The target is large ribosomal subunit protein bL17: MNAVKKARKFGRERNQRRAFLRSLAVSLIARGKIKTTLARAKELRPVAERLVTRAKRSENPVLAHRDARRFLPKEAAAKLVKEIAPRYGTRNGGYTRIIKLNRRSGDASRMAFIEFV

The starting nanobody, numbered sequentially along its chain, is: QVQLVESGGGLVQPGGSLRLSCAASGFTFETSYNILMGWFRQAPGQGLEAVAAIDLFLGDTYYADSVKGRFTISRDNSKNTLYLQMNSLRAEDTAVYYCAAIEYEGYGSTRSRTYWGQGTLVTVSS

Structure prediction before any mutation:
């Protein structure tokens, strides 16, 4: 078994997953609430919560925006820093909620909403 | 400028343990979104083998079959340092071990740039 080949595949798959999660995070920030699969919502939640935590902890808005821009495009970073993160000043975590939907077409395709609370 | 500096190699008896460290500069683990870090090794007369890897953002890990259950990759974001804990060492683990940082050019891109450390020698013998 070729460990170099497996490592290259792992790296590509992780980079593709990062790109997908970035697009979901952008949509969540833009709309406040999105519908996706339950599995995807669960993957997105820690990403979204880390972004809020980092924006909250930043020393000032310029640094917060610069940091958010490392992952997010300009408009999403601005909304995260200026509108979303300030909602949670004294709150530590729990910035999102996942709402499971009752549609049962198969276990892997169960849908959910994820939203900022 | 990205720099990776390995340490912790040395001579150890079979069954022993070592912990390799890789101190990184030029980027920050905590804020890196497009970086996979890993340990690679090259035994004398052999090609380069990927040993273990970790995605700094996602946290997912990879291990070569030859080291699963014996080696653990980890990091400390506050020290900007990658680790490889090597337990139950065997003679076939003897190699130069390299730390690498693989930076992808864009989200979803297969293009990447790899930065390498200088390597640290691990010798497992009686």
């Amino acid at each position: 078994m070729n460990a170099v080949k497996k490592a290259r595949k792992f790296g590509r798959e992780r980079n593709q997953r990062r790109a997908f999660l970035r697009s979901l995070a952008v949509s969540l920030i833009a709309r406040g609430k999105i519908k996706t699969t339950l599995a995807r919502a669960k993957e997105l939640r820690p990403v979204a919560e880390r972004l809020v935590t980092r924006a909250k902890r930043s020393e000032n808005p310029v640094l917060a925006h610069r940091d958010a821009r490392r992952f997010l495009p300009k408009e999403a970073a601005a909304k995260l820093v200026k509108e979303i993160a300030p909602r949670y000043g004294t709150r530590n975590g729990g910035y999102t909620r996942i709402i499971k939907l009752n549609r049962r077409s198969g276990d892997a395709s169960r849908m959910a909403f994820i939203e900022f609370v | 400028q990205v720099q990776l500096v390995e340490s912790g190699g040395g001579l150890v008896q079979p069954g022993g343990s070592l912990r390799l460290s890789c101190a990184a500069s030029g980027f920050t683990f905590e804020t890196s979104y497009n970086i996979l870090m890993g340990w690679f090794r090259q035994a004398p007369g052999q090609g380069l083998e990927a040993v273990a890897a970790i995605d700094l953002f996602l946290g997912d890990t990879y291990y070569a079959d030859s080291v699963k259950g014996r080696f653990t990759i980890s990091r400390d974001n506050s020290k900007n340092t990658l680790y490889l804990q090597m337990n139950s060492l065997r003679a076939e683990d003897t190699a130069v071990y390299y730390c690498a940082a693989i930076e992808y050019e864009g989200y979803g891109s297969t293009r990447s740039r790899t930065y390498w450390g200088q390597g640290t020698l691990v010798t497992v013998s009686s």

All structures and binding effects described here are predictions, not measurements.

## Variant 1: D55E

The binder's D55, in CDR2, lies against target R14 and forms a salt bridge with target R18. With D55E, predicted association deteriorates relative to the starting design, which remains the baseline. Glutamate keeps both interactions, but binder L58 loses contact with R18, so the longer side chain may disturb its neighbors.

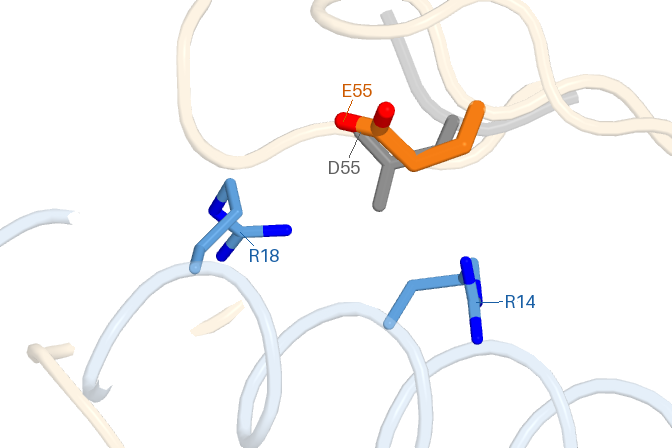
D55E is shown with the old side chain in gray, the new one in orange, and target R14 and R18 in blue. These views use one predicted model apiece and draw its polar contacts as dashes; the discussion ignores those that don't recur across predictions.

## Variant 2: Y62L

In CDR2, Y62 touches target K6, A7 and F10 and hydrogen-bonds to the backbone of target A3. The binder bearing Y62L is predicted to stick about as well as the baseline, which is retained. Leucine meets target F10 and E13, while new contacts from binder L58 to target F71 and binder W116 to A3 may offset the lost ring.

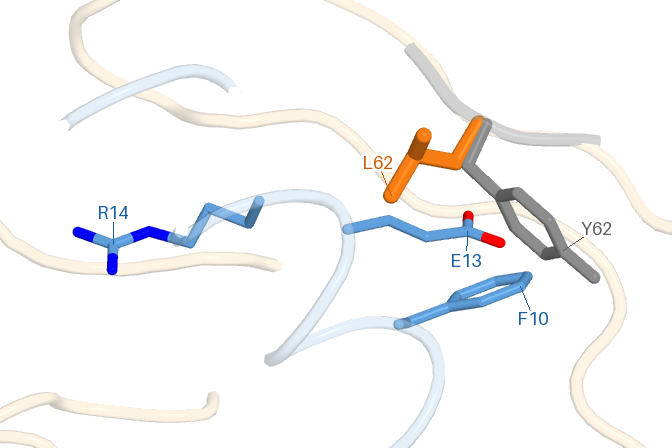
Y62L is shown near target F10, E13 and R14, with the old binder superimposed on the new pose.

## Variant 3: T31S/Y33W

In CDR1, T31 grazes target R54, while Y33 rests on target R70 and F71 and hydrogen-bonds through its backbone to target R18. T31S/Y33W matches the baseline in predicted binding and is not kept. S31 gains a backbone hydrogen bond to R54, and W33 adds contacts with target R50, L51 and R54. These additions do not explain the unchanged result, and the two effects cannot be separated.

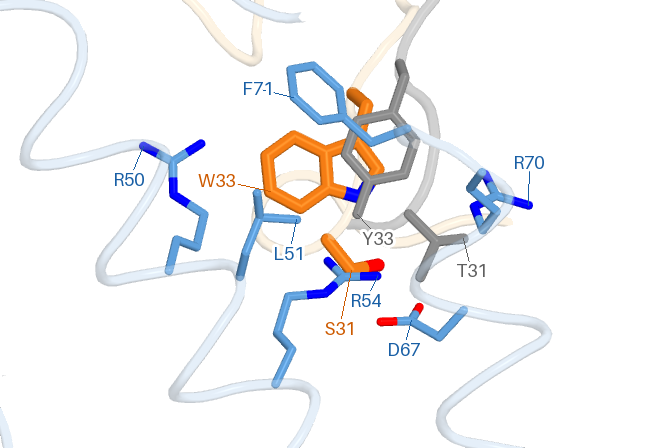
T31S/Y33W is shown with target R50, L51, R54, D67, R70 and F71.

## Variant 4: N34D

N34, in CDR1, only brushes target R18. The predicted effect of N34D is stronger binding, and this variant becomes the baseline. Aspartate forms salt bridges with target R14 and R18, probably helping by adding complementary charge without bulk. The modelled pose also shifts, bringing binder L36 and Y62 against R14.

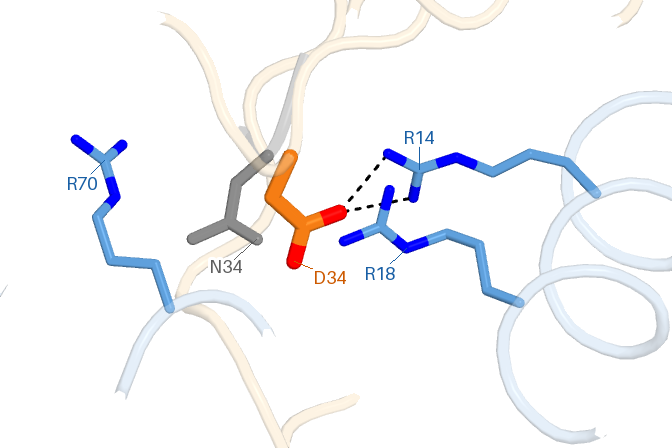
N34D is shown near target R14, R18 and R70, with the old binder superimposed on the new pose.

## Variant 5: L36Y

L36, in CDR1, now leans on target R14. The sequence containing L36Y is predicted to bind far more loosely, so leucine stays. Tyrosine still touches R14, but binder D34 trades its salt bridge there for one with target R70. The ring may be too bulky for this site.

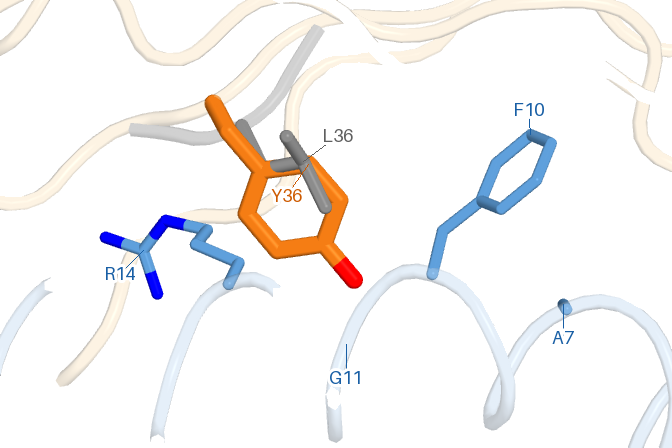
L36Y is shown with target A7, F10, G11 and R14.

## Variant 6: Y62I

The binder's Y62 now contacts target F10, E13 and R14. Under Y62I, computed binding is much worse, and the baseline stands. Isoleucine keeps F10 and E13 but loses R14, and binder D34 again switches from R14 to target R70. Since leucine is tolerated in the earlier background, the penalty may reflect isoleucine's branching near the backbone or the altered pose.

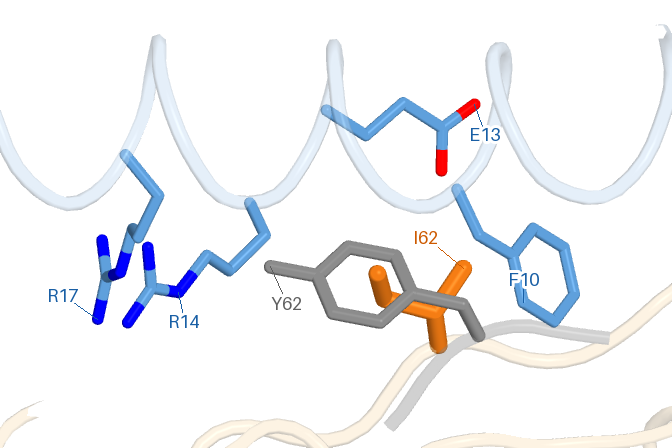
Y62I is shown with target F10, E13, R14 and R17.

## Variant 7: Y62F/G108L

Binder Y62 sits against target F10, E13 and R14, whereas G108, in CDR3, has no consistent partner. With Y62F/G108L, predicted association improves, and both substitutions enter the baseline. F62 keeps the ring's contacts and reaches target R17. L108 lies against target N15 and A19, with a backbone hydrogen bond to N15. Binder Y33 also gains contact with target F71, and binder D34 a salt bridge with target R70. Added packing plausibly helps, but neither substitution can be credited alone.

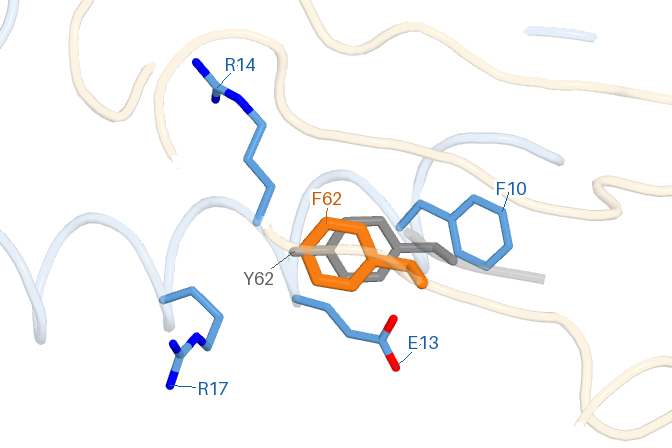
Y62F is shown with target F10, E13, R14 and R17.

## Variant 8: Y104E

Y104, in CDR3, rests on target R14. The binder bearing Y104E is expected to stick less well than the baseline and is dropped. Glutamate forms a salt bridge with R14, but among other rearrangements, binder D34 loses its bridge to target R18 and binder L108 its packing against target N15. The new charge pair apparently does not repay these losses.

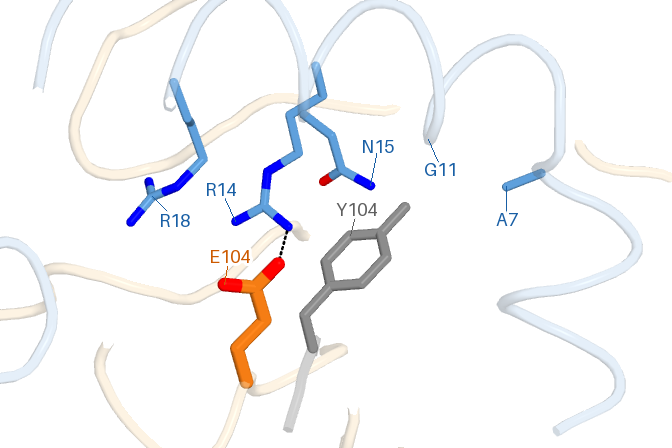
Y104E is shown with target A7, G11, R14, N15 and R18.

## Variant 9: L108N

The binder's L108 engages target N15 and A19. L108N underperforms the baseline in predicted binding, so leucine is retained. Asparagine scarcely reaches either residue, the backbone hydrogen bond disappears, and binder Y33 loses target F71. Because the two side chains are similar in size, leucine's nonpolar surface probably matters here.

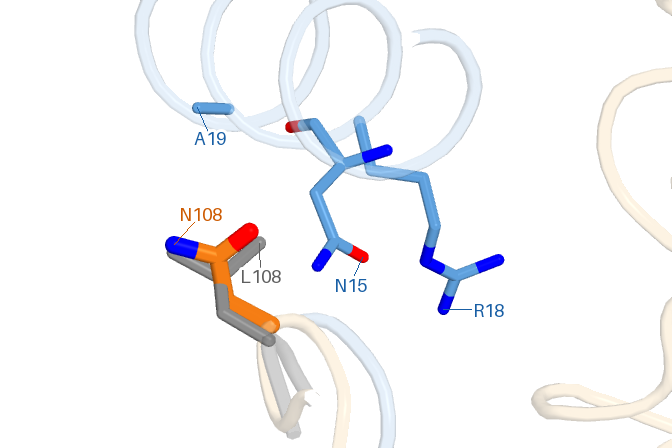
L108N is shown with target N15, R18 and A19.

## Variant 10: F57D

F57, in CDR2, nestles among target V47, R50, L51, R54 and F71, with a backbone hydrogen bond to R50. The expected effect of F57D is much weaker binding, and it is discarded. Aspartate keeps that bond and forms salt bridges with R50 and R54, but the ring's packing vanishes. Binder E30 and S32 also lose their hydrogen bonds to R54, and E30 its bridge to target R57. Charge seems a poor replacement for covering this hydrophobic patch.

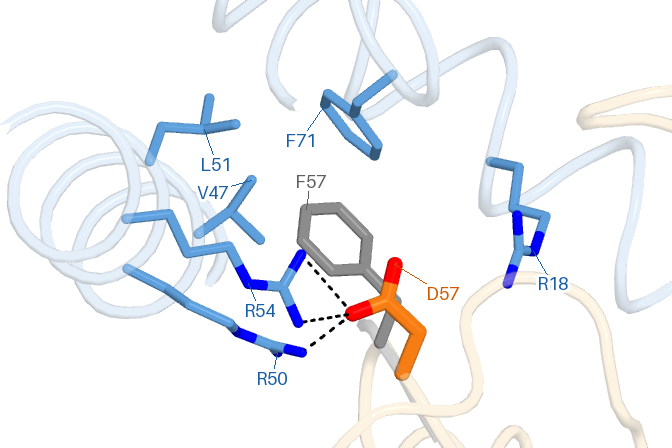
F57D is shown with target R18, V47, R50, L51, R54 and F71.

## Variant 11: S32W

S32, in CDR1, hydrogen-bonds through its backbone to target R54. The sequence containing S32W is modelled as binding far more loosely, leaving the baseline unchanged. Tryptophan loses the bond and only skims R54. A small side chain may be what lets this stretch of backbone approach the target.

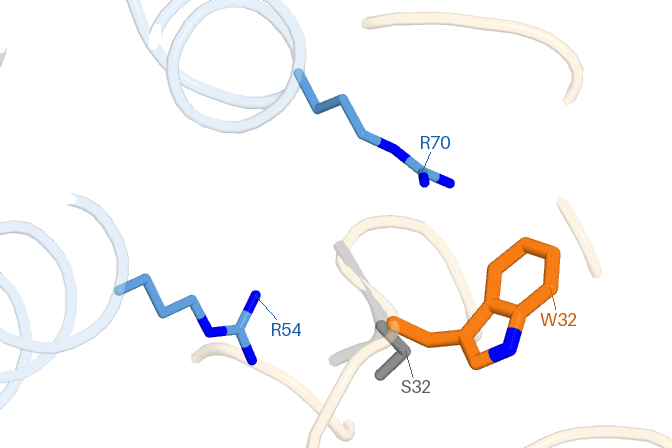
S32W is shown with target R54 and R70.

## Variant 12: Y33D

The binder's Y33 contacts target R54, D67, R70 and F71, and its backbone bonds to target R18. Under Y33D, predicted binding is worse, so tyrosine stays. Aspartate keeps the backbone bond and forms salt bridges with R54 and R70, but retains packing only against R70. Binder S32 loses its bond to R54, and binder F57 loses target L51. Together with the tolerance of tryptophan in T31S/Y33W, this suggests a preference for a broad aromatic surface.

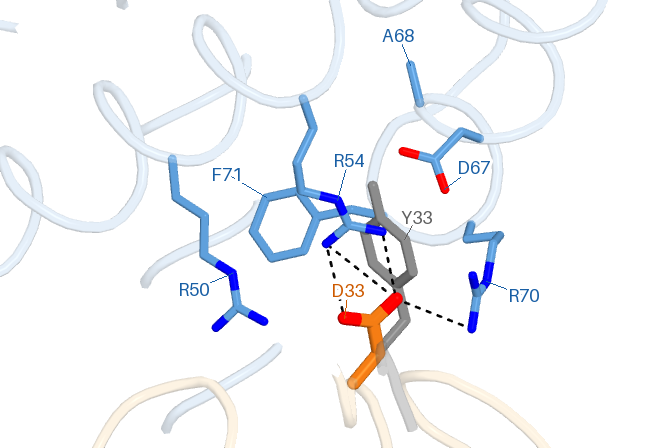
Y33D is shown with target R50, R54, D67, A68, R70 and F71.

## Variant 13: L58I

L58, in CDR2, touches target R18, L21, V47 and F71. With L58I, modelled association improves, giving a new baseline. Isoleucine preserves these contacts and adds target R17, while binder D55 settles against target R14. As the two side chains are isomers, the gain probably comes from a better fit of shape.

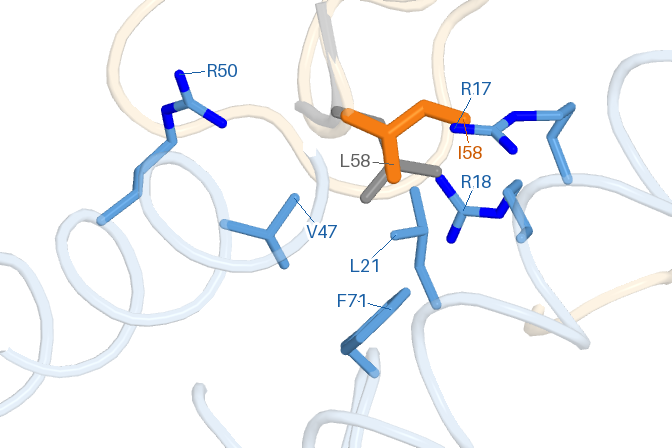
L58I is shown with target R17, R18, L21, V47, R50 and F71.

## Variant 14: Y107W

Y107, in CDR3, lies against target R22 and F71. The binder bearing Y107W is predicted to stick less well than the baseline and is set aside. Tryptophan adds target R18 and A19, and binder D34 gains a salt bridge with target R14, while binder D55 loses its packing there. The contacts do not readily explain the decline.

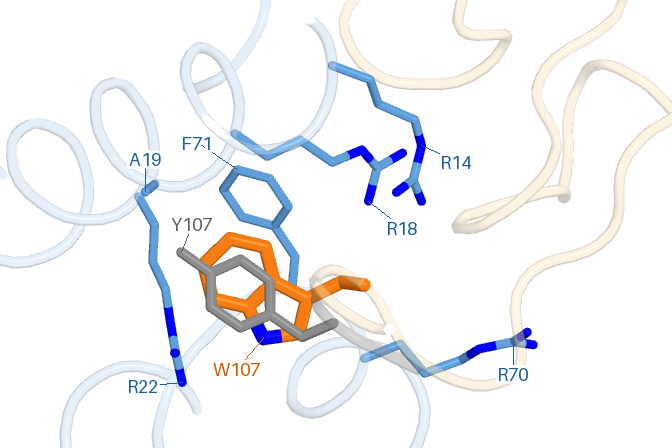
Y107W is shown with target R14, R18, A19, R22, R70 and F71.

## Variant 15: I58W

The binder's I58 fits among target R17, R18, L21, V47 and F71. I58W falls far below the baseline in predicted binding and is rejected. Tryptophan loses R17 and L21, binder D55 disengages from target R14, and binder Y33 loses a hydrogen bond to target D67. A site that accepts leucine and isoleucine probably lacks room for an indole ring.

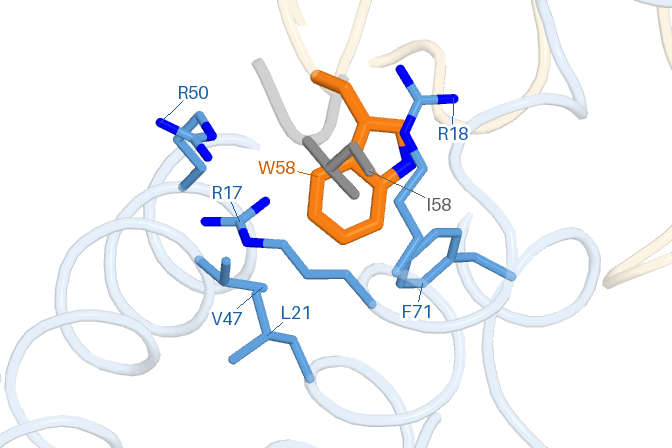
I58W is shown with target R17, R18, L21, V47, R50 and F71.

## The resulting design

The best design carries N34D/L58I/Y62F/G108L and is predicted to bind far better than the starting nanobody, with a confidently modelled interface.

Its sequence is: QVQLVESGGGLVQPGGSLRLSCAASGFTFETSYDILMGWFRQAPGQGLEAVAAIDLFIGDTFYADSVKGRFTISRDNSKNTLYLQMNSLRAEDTAVYYCAAIEYEGYLSTRSRTYWGQGTLVTVSS

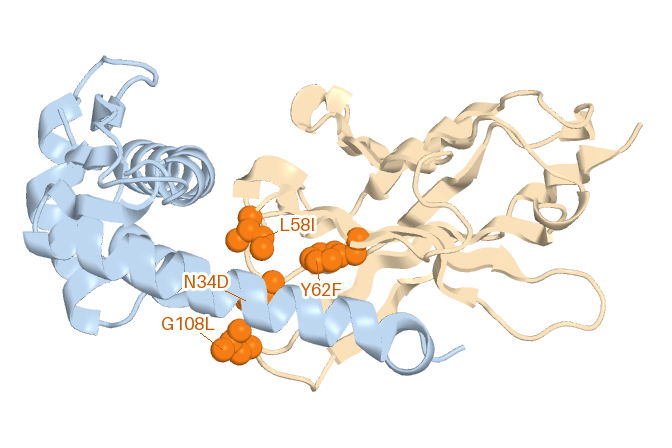
The final complex is shown with the target in pale blue, the binder in pale orange, and the N34D/L58I/Y62F/G108L side chains as orange spheres.

The predictions favor a binder that covers the nonpolar surface between this target's arginines. Aromatic residues at binder positions 33 and 57 and isoleucine at 58 together cover target L21, V47, L51 and F71. In the final pose, a ring at binder position 62 suits target F10, E13 and R14, and leucine at binder position 108 suits target N15 and A19. The binder's tyrosines at 104 and 107 are preferred to the replacements tried.

Negative charge is favored where it sacrifices no packing, as with binder D34 and D55 near target R14, R18 and R70. The predictions disfavor trading the binder's rings at 33, 57 or 104 for acids, even when salt bridges form. They also argue against enlarging its side chains at 32, 36, 55, 58 or 107, and against isoleucine at 62 or asparagine at 108.